Student: The target is the chloroplastic 30S ribosomal protein 3 from Isochrysidaceae.

Its sequence is: MYMSFRFKLVWRENLLGIAIDQIYGEHVVPLTNYYYWPRSDAWSQIRLELKAKNWISVTEQTFILNKTTEILNKLQASPKQNSIFDGSKMSDVEIIATL

The starting minibinder is: SKEEKEIEEALKSLFIKLLKYDASLSQLESILKNNGQSSSALVLVAKIRQKISSLLSQIPKLQDRFNKDKDGKIDYEEYKKEIKSLAKEIKEII

Here is the predicted structure of the unmutated complex.
Amino acid sequence: MYMSFRFKLVWRENLLGIAIDQIYGEHVVPLTNYYYWPRSDAWSQIRLELKAKNWISVTEQTFILNKTTEILNKLQASPKQNSIFDGSKMSDVEIIATL
Amino acid sequence: SKEEKEIEEALKSLFIKLLKYDASLSQLESILKNNGQSSSALVLVAKIRQKISSLLSQIPKLQDRFNKDKDGKIDYEEYKKEIKSLAKEIKEII
């Protein structure tokens, strides 16, 4: 039984909004709220929210957090916010990660 | 087998239902916080979310036990009974 997660990325002014959905078969359910980097420590906020969800295994939590780190590192390595994702006016960029 | 798939789909269906309810309650919590000052409603929503979280944690354990039992003889009636009990508990929450 495969678990997939959708990372939703939105630009709001000078901020990157990150939210994660859980994909379970054909169903997509919000897993976390949006958190806005770098105004807040989005990684830590996502970690706290995942820790409160006792049905998400440690392996799944680690997988989600490693992907979040990867996304944030790509943004820091690219000074232009839209160099990785192209376009400062994109409403939705989705990254599907499958465990 | 047909019975094996029925158990798998029943557990998946209950898990998805609980996920959707928890997501709806999370949205309700956000609305209540944004409108301020309804602390008794926030406490009630939190208690319901705790019950849903407990059930959400039980279903993966049951799925894991079922997958391990596939290597041997499966008591399908025992699993059907456990699933019916979970479904009743979910209905009572909602």

Every structure and effect here is a computed prediction, with no laboratory measurement behind it.

In the first round, what comes of changing the binder's glutamine 63 to isoleucine?

Tutor: It is expected to enhance affinity greatly, and this design becomes the parent, the one later replacements build on. On helix 2, Gln63 lies against target Met1 and hydrogen-bonds to target Tyr24. Ile63 keeps only the Met1 contact, and binder Lys20 loses its bond to target His27. However, binder Pro60 now meets Met1 and binder Asp64 bonds to its backbone, suggesting that a nonpolar side chain settles better beside this methionine.

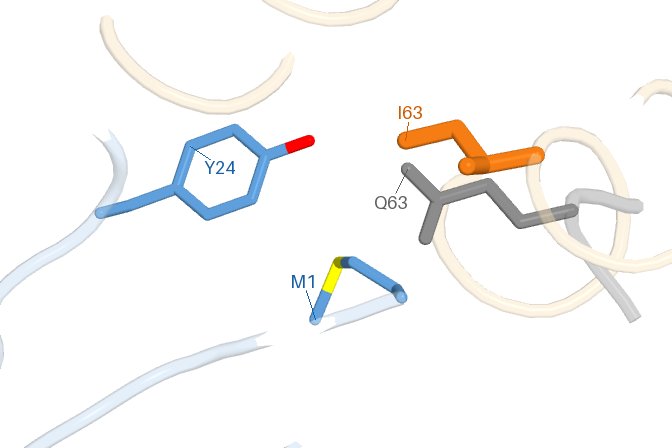
Glutamine 63 to isoleucine beside target Met1 and Tyr24, with the old side chain gray, the new one orange and target residues blue. Dashes in these pictures mark polar contacts in a single prediction; the description keeps to bonds found in a majority of the models.

Student: What about lysine 20 to arginine, leucine 56 to serine and isoleucine 63 to phenylalanine?

Tutor: Predicted affinity hardly moves, so the parent stays. The three positions keep their respective target partners, Val29, Trp55 and Met1. Arg20 adds a hydrogen bond to target His27, and binder Ser53 bonds to target Ala52 and Asn54. These gains may offset having less nonpolar surface against Trp55.

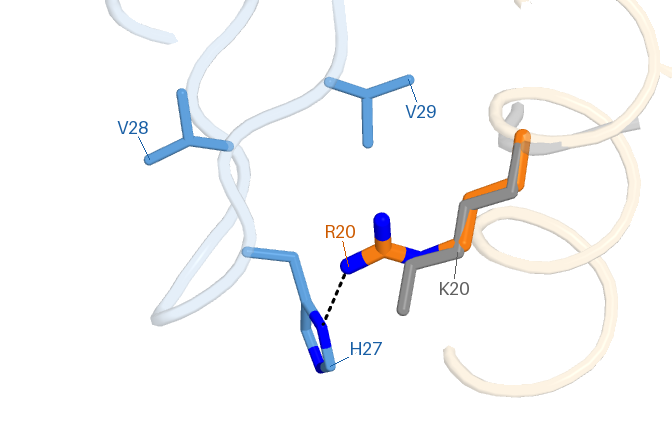
Lysine 20 to arginine beside target His27, Val28 and Val29.

Student: And lysine 12 to alanine, isoleucine 16 to methionine and alanine 23 to arginine?

Tutor: Together they are expected to reduce affinity sharply. On helix 1, positions 12 and 16 both give up their packing against target Tyr24, while Arg23 reaches target Pro30. The binder shifts, and its Asp22 loses a salt bridge to target Lys53.

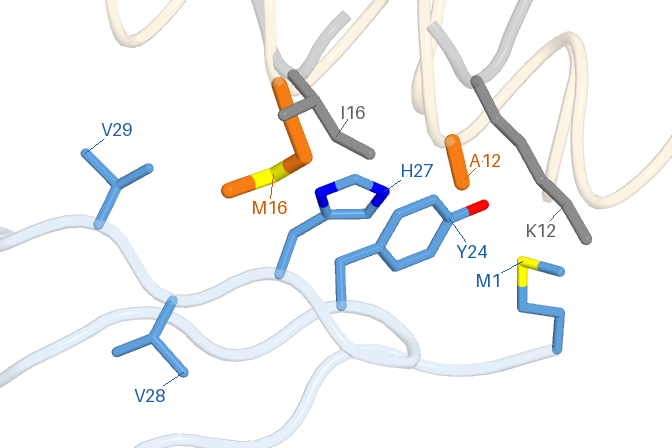
Isoleucine 16 to methionine and lysine 12 to alanine near target Met1, Tyr24, His27 and Val29.

Student: How do lysine 20 to arginine, serine 57 to valine and aspartate 64 to glutamine fare?

Tutor: Reduced affinity is expected. Arg20 bonds to the backbone of target Val28, and Val57 rests against target Asn54 and Trp55. Meanwhile, Gln64 drops the bond to target Met1, and binder Leu19 leaves target Gln22. The contacts do not single out a cause.

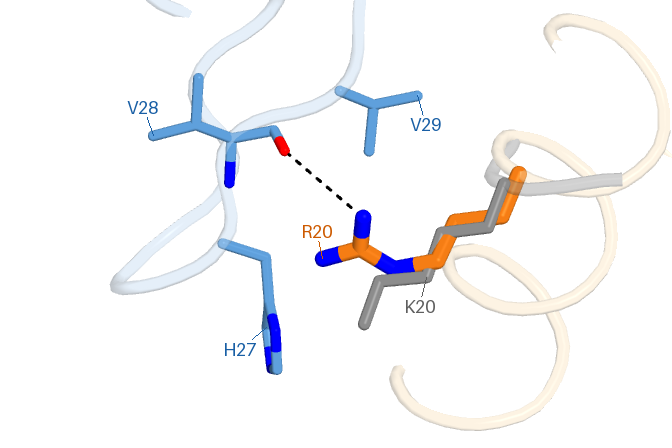
Lysine 20 to arginine with target His27, Val28 and Val29.

Student: What does lysine 12 to tyrosine do alone?

Tutor: It is expected to reduce affinity greatly. Tyr12 keeps lysine's contact with target Tyr24, bonds to that residue's backbone and reaches target Met1. Yet the losses elsewhere include binder Phe15 against target Met3 and binder Leu19 against target Gln22. The bulky ring may gain its contacts at its neighbors' expense.

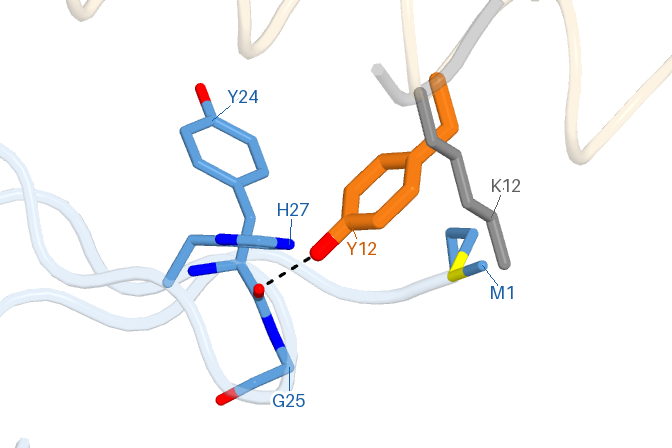
Lysine 12 to tyrosine near target Met1, Tyr24, Gly25 and His27.

Student: What is the effect of leucine 56 to valine with aspartate 64 to glutamate?

Tutor: Affinity is expected to stay about level, and the parent is kept. Val56 rests on target Trp55 as leucine does, so a smaller nonpolar side chain seems adequate there. Glu64 lacks aspartate's bond to the backbone of target Met1. That loss may be balanced by a new salt bridge from binder Lys12 to target Glu26 and a hydrogen bond from binder Ser26 to target Lys53.

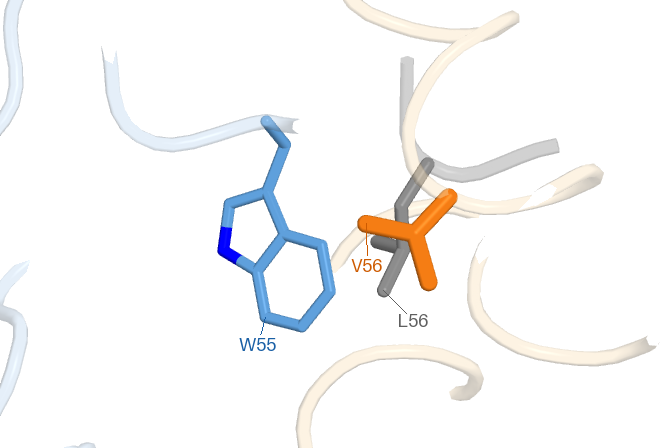
Leucine 56 to valine beside target Trp55.

Student: And serine 53 to glycine?

Tutor: A large reduction in affinity is predicted. Both residues only graze target Asn54 and Trp55, so local contacts explain little. Glycine may loosen helix 2, which would fit binder Pro60 parting from target Met1. Binder Lys12 also leaves target Tyr24.

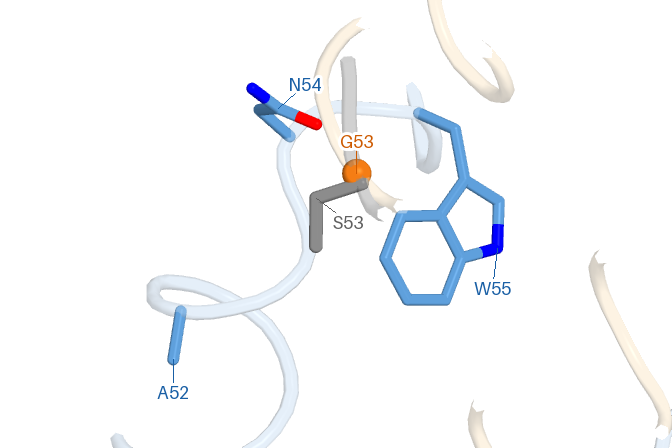
Serine 53 to glycine beside target Ala52, Asn54 and Trp55.

Student: Suppose a round combines leucine 19 to threonine, serine 53 to glutamine and serine 57 to glutamate.

Tutor: Expected affinity falls steeply, and the binder cannot be placed reliably. In the parent, Leu19 nestles among target Gln22, Val29 and Trp55, while both serines skim the surface. A smaller, more polar threonine may fill that patch poorly, though the larger replacements could also interfere.

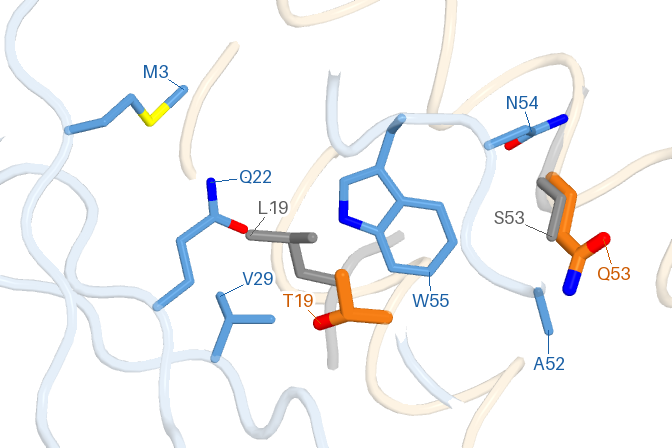
Leucine 19 to threonine and serine 53 to glutamine near target Gln22, Val29, Ala52, Asn54 and Trp55.

Student: What follows from isoleucine 16 to histidine with leucine 56 to histidine?

Tutor: The pair is expected to reduce affinity severely, with no dependable bound arrangement. The parent's Ile16 covers target Tyr24 and His27, and its Leu56 covers target Trp55. Polar rings are plausibly poor substitutes at these spots.

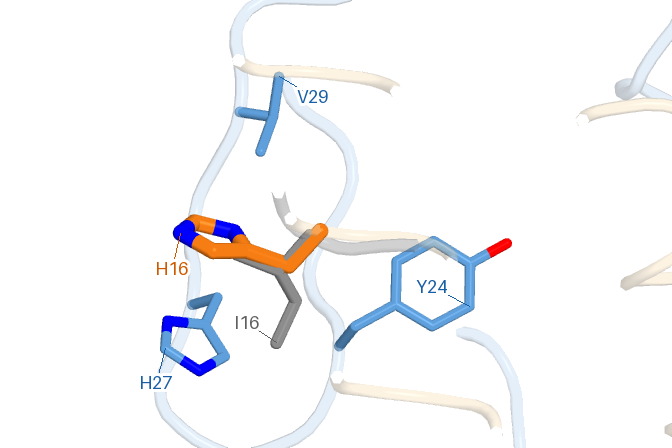
Isoleucine 16 to histidine near target Tyr24, His27 and Val29.

Student: How about phenylalanine 15 to isoleucine and proline 60 to phenylalanine?

Tutor: Much weaker binding is predicted, and where the binder sits is uncertain. The parent's Phe15 spans target Met1, Met3, Tyr24 and Trp55, and its Pro60 touches Met1. Isoleucine may lack that reach, or a ring at position 60 may crowd the site.

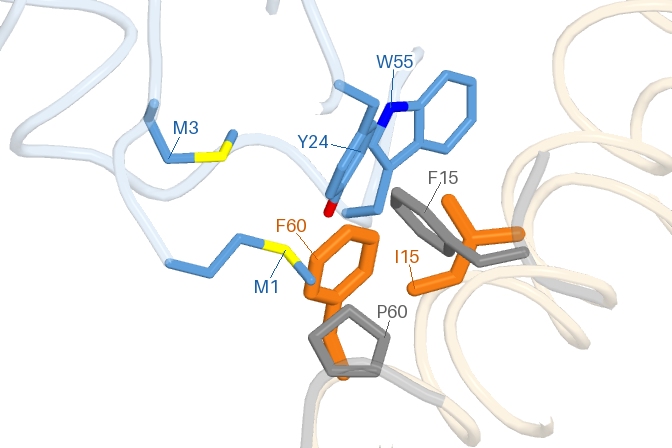
Phenylalanine 15 to isoleucine and proline 60 to phenylalanine with target Met1, Met3, Tyr24 and Trp55.

Student: And isoleucine 16 to proline, arginine 49 to glycine and aspartate 64 to asparagine?

Tutor: These are expected to reduce affinity greatly. Gly49 removes a positive charge near target Lys53, but Pro16 loses target Tyr24 and His27. The binder docks differently, with Asn64 against target Ile96 instead of Met1. Proline and glycine both tend to destabilize helices, which may contribute.

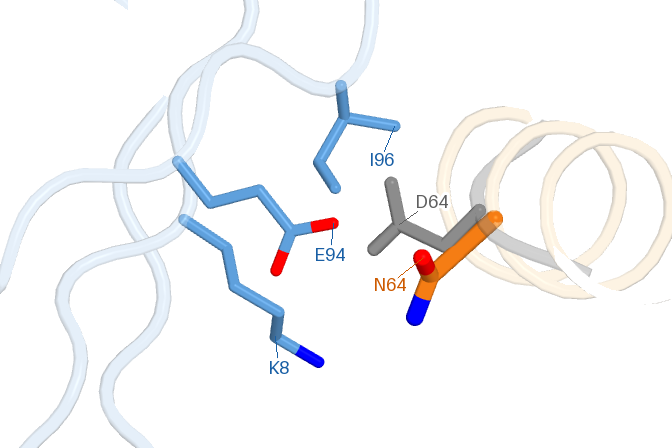
Aspartate 64 to asparagine near target Lys8, Glu94 and Ile96, with the old binder overlaid on the new pose.

Student: What happens with proline 60 to arginine and lysine 88 to arginine?

Tutor: They are expected to enhance affinity, and both enter the parent. Binder Arg60 keeps the contact with target Met1, bonds to the backbone of target Trp55 and forms a salt bridge with target Glu60. Binder Ser53 also gains hydrogen bonds to target Ala52 and Asn54. Position 88, on helix 3, makes no lasting contact before or after, so the long, positive Arg60 is the likelier contributor, although it is not tested alone.

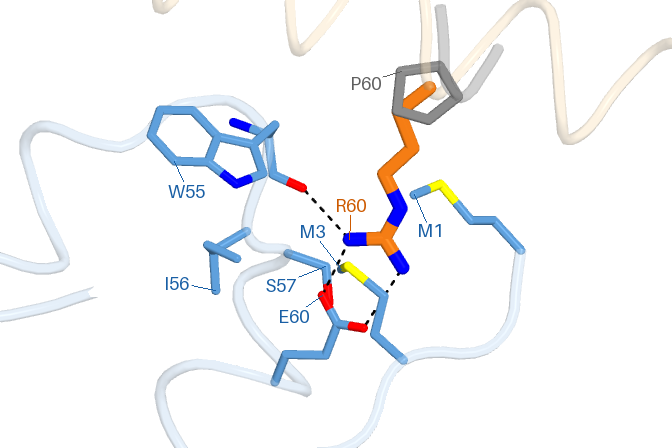
Proline 60 to arginine among target Met1, Met3, Trp55 and Glu60.

Student: What about lysine 12 to arginine, aspartate 22 to arginine and serine 57 to glycine?

Tutor: This round is expected to reduce affinity. Arg22 reaches target Trp55 but turns the salt bridge with target Lys53 into a meeting of like charges. Arg12 lies along target Tyr24, Gly25 and His27 without the bridge that this parent's Lys12 makes to target Glu26, and Gly57 only brushes target Asn54. Poorer charge pairing is a plausible cause.

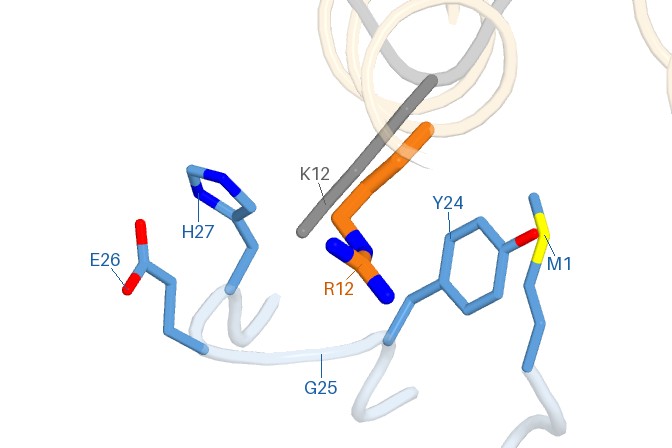
Lysine 12 to arginine beside target Tyr24, Gly25, Glu26 and His27.

Student: And leucine 19 to isoleucine, serine 26 to methionine and glycine 72 to alanine?

Tutor: Enhanced affinity is expected, and all three carry forward into the parent. Ile19 retains target Gln22, Val29 and Trp55. Where Ser26 scarcely reaches target Asn33, Met26 stretches along the target loop from Pro30 to Asn33. Position 72, in a binder loop, stays off the interface. The added packing could explain the gain, but no replacement is isolated.

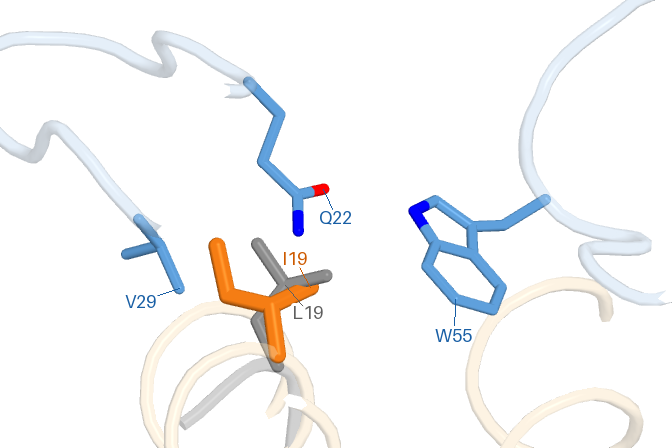
Leucine 19 to isoleucine among target Gln22, Val29 and Trp55.

Student: What does aspartate 64 to glutamine do by itself?

Tutor: Expected affinity is essentially unchanged, and the parent stands. The hydrogen bond from position 64 to the backbone of target Met1 disappears, as do a bond from binder Arg60 and packing from binder Phe15 to that residue. These contacts appear dispensable here.

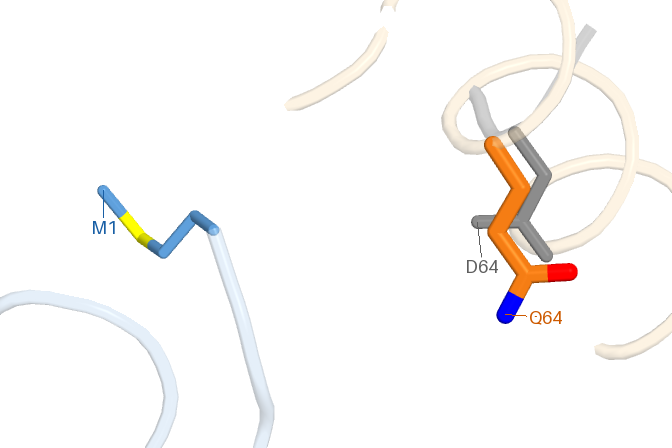
Aspartate 64 to glutamine beside target Met1.

Student: How do phenylalanine 15 to leucine, isoleucine 19 to alanine and serine 54 to aspartate fare?

Tutor: They are expected to reduce affinity sharply. Of phenylalanine's target partners, Leu15 keeps only Tyr24, and Ala19 loses target Trp55 and hardly reaches Gln22 or Val29. Position 54 remains at the fringe, near target Asn54. The smaller side chains probably leave the nonpolar center underfilled.

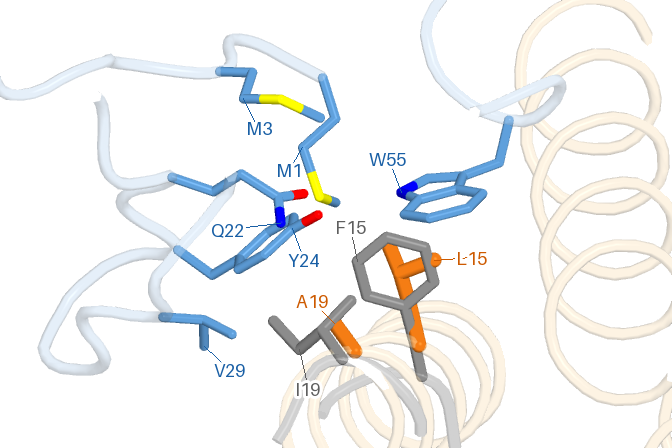
Phenylalanine 15 to leucine and isoleucine 19 to alanine with target Met1, Met3, Gln22, Tyr24, Val29 and Trp55.

Student: And phenylalanine 15 to methionine, serine 53 to aspartate and arginine 60 to glycine?

Tutor: Predicted affinity drops far below the parent's, and no trustworthy placement emerges. The binder gives up its central ring, the hydroxyl beside target Ala52 and Asn54, and the charge that pairs with target Glu60. Any of these could matter.

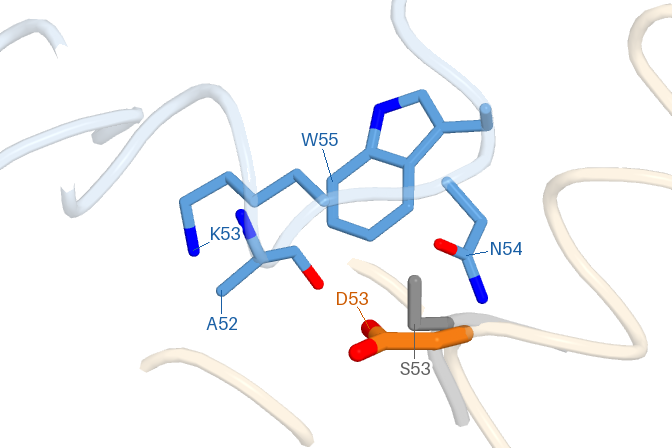
Serine 53 to aspartate near target Ala52, Lys53, Asn54 and Trp55.

Student: What comes of lysine 20 to methionine?

Tutor: No real change in affinity is expected, so the parent keeps lysine. Both side chains lean on target Val29, suggesting that this contact needs only a nonpolar stretch and no charge.

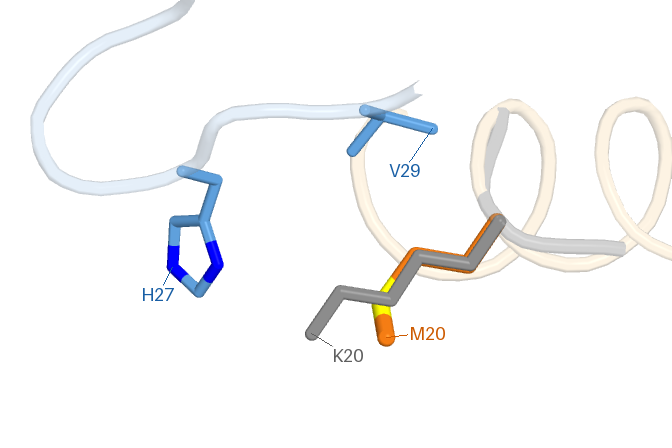
Lysine 20 to methionine beside target His27 and Val29.

Student: What about phenylalanine 15 to tryptophan with arginine 60 to valine?

Tutor: That is expected to reduce affinity. Trp15 gains target Gln22 but loses target Met1 and Trp55. Val60 touches Trp55 but cannot supply arginine's hydrogen bonds or salt bridge, and binder Ser53 loses its bonds to the target backbone. New contacts, such as binder Lys20 with target His27, apparently do not compensate.

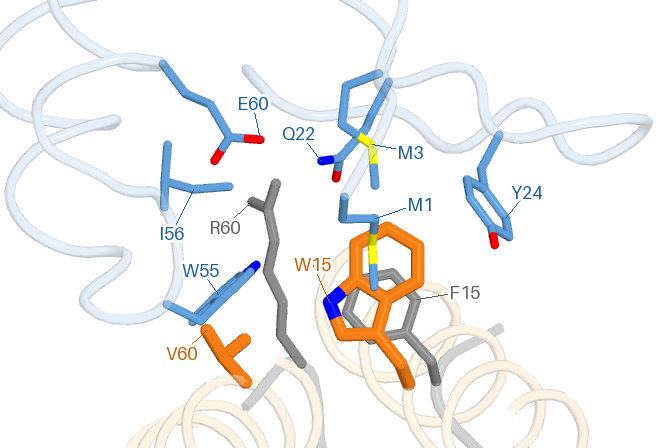
Phenylalanine 15 to tryptophan and arginine 60 to valine with target Met1, Met3, Gln22, Tyr24, Trp55 and Glu60.

Student: Which design comes out best overall?

Tutor: The current parent, with Ile19, Met26, Arg60, Ile63, Ala72 and Arg88. Its interface is confidently modelled, and its predicted affinity is far above the starting design's.

Its sequence is: SKEEKEIEEALKSLFIKLIKYDASLMQLESILKNNGQSSSALVLVAKIRQKISSLLSQIRKLIDRFNKDKDAKIDYEEYKKEIKSLAREIKEII

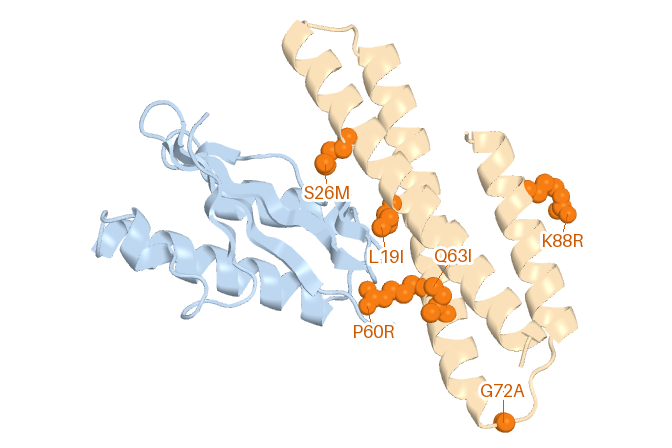
The final complex, with the target pale blue, the binder pale orange and side chains that differ from the start as orange spheres.

Student: So what does this target want from a binder?

Tutor: The predictions favor a well-filled nonpolar center, with binder Phe15, Ile16 and leucine or isoleucine at 19 covering the surface around target Tyr24, Val29 and Trp55. They also favor a nonpolar residue at binder position 63 against target Met1, and possibly Met26 along the neighboring target loop.

Around that center, the favored design pairs binder Asp22 with target Lys53 and binder Arg60 with target Glu60, while binder Ser53 supplies hydrogen bonds and binder Lys12 rests on target Tyr24. Binder positions 20, 56 and 64 tolerate some variety.

In the binder, the predictions argue most directly against tyrosine at 12 and glycine at 53. Less directly, since those replacements come in combinations, they argue against replacing Phe15, shrinking position 19, reversing the charge at 22 or putting proline at 16.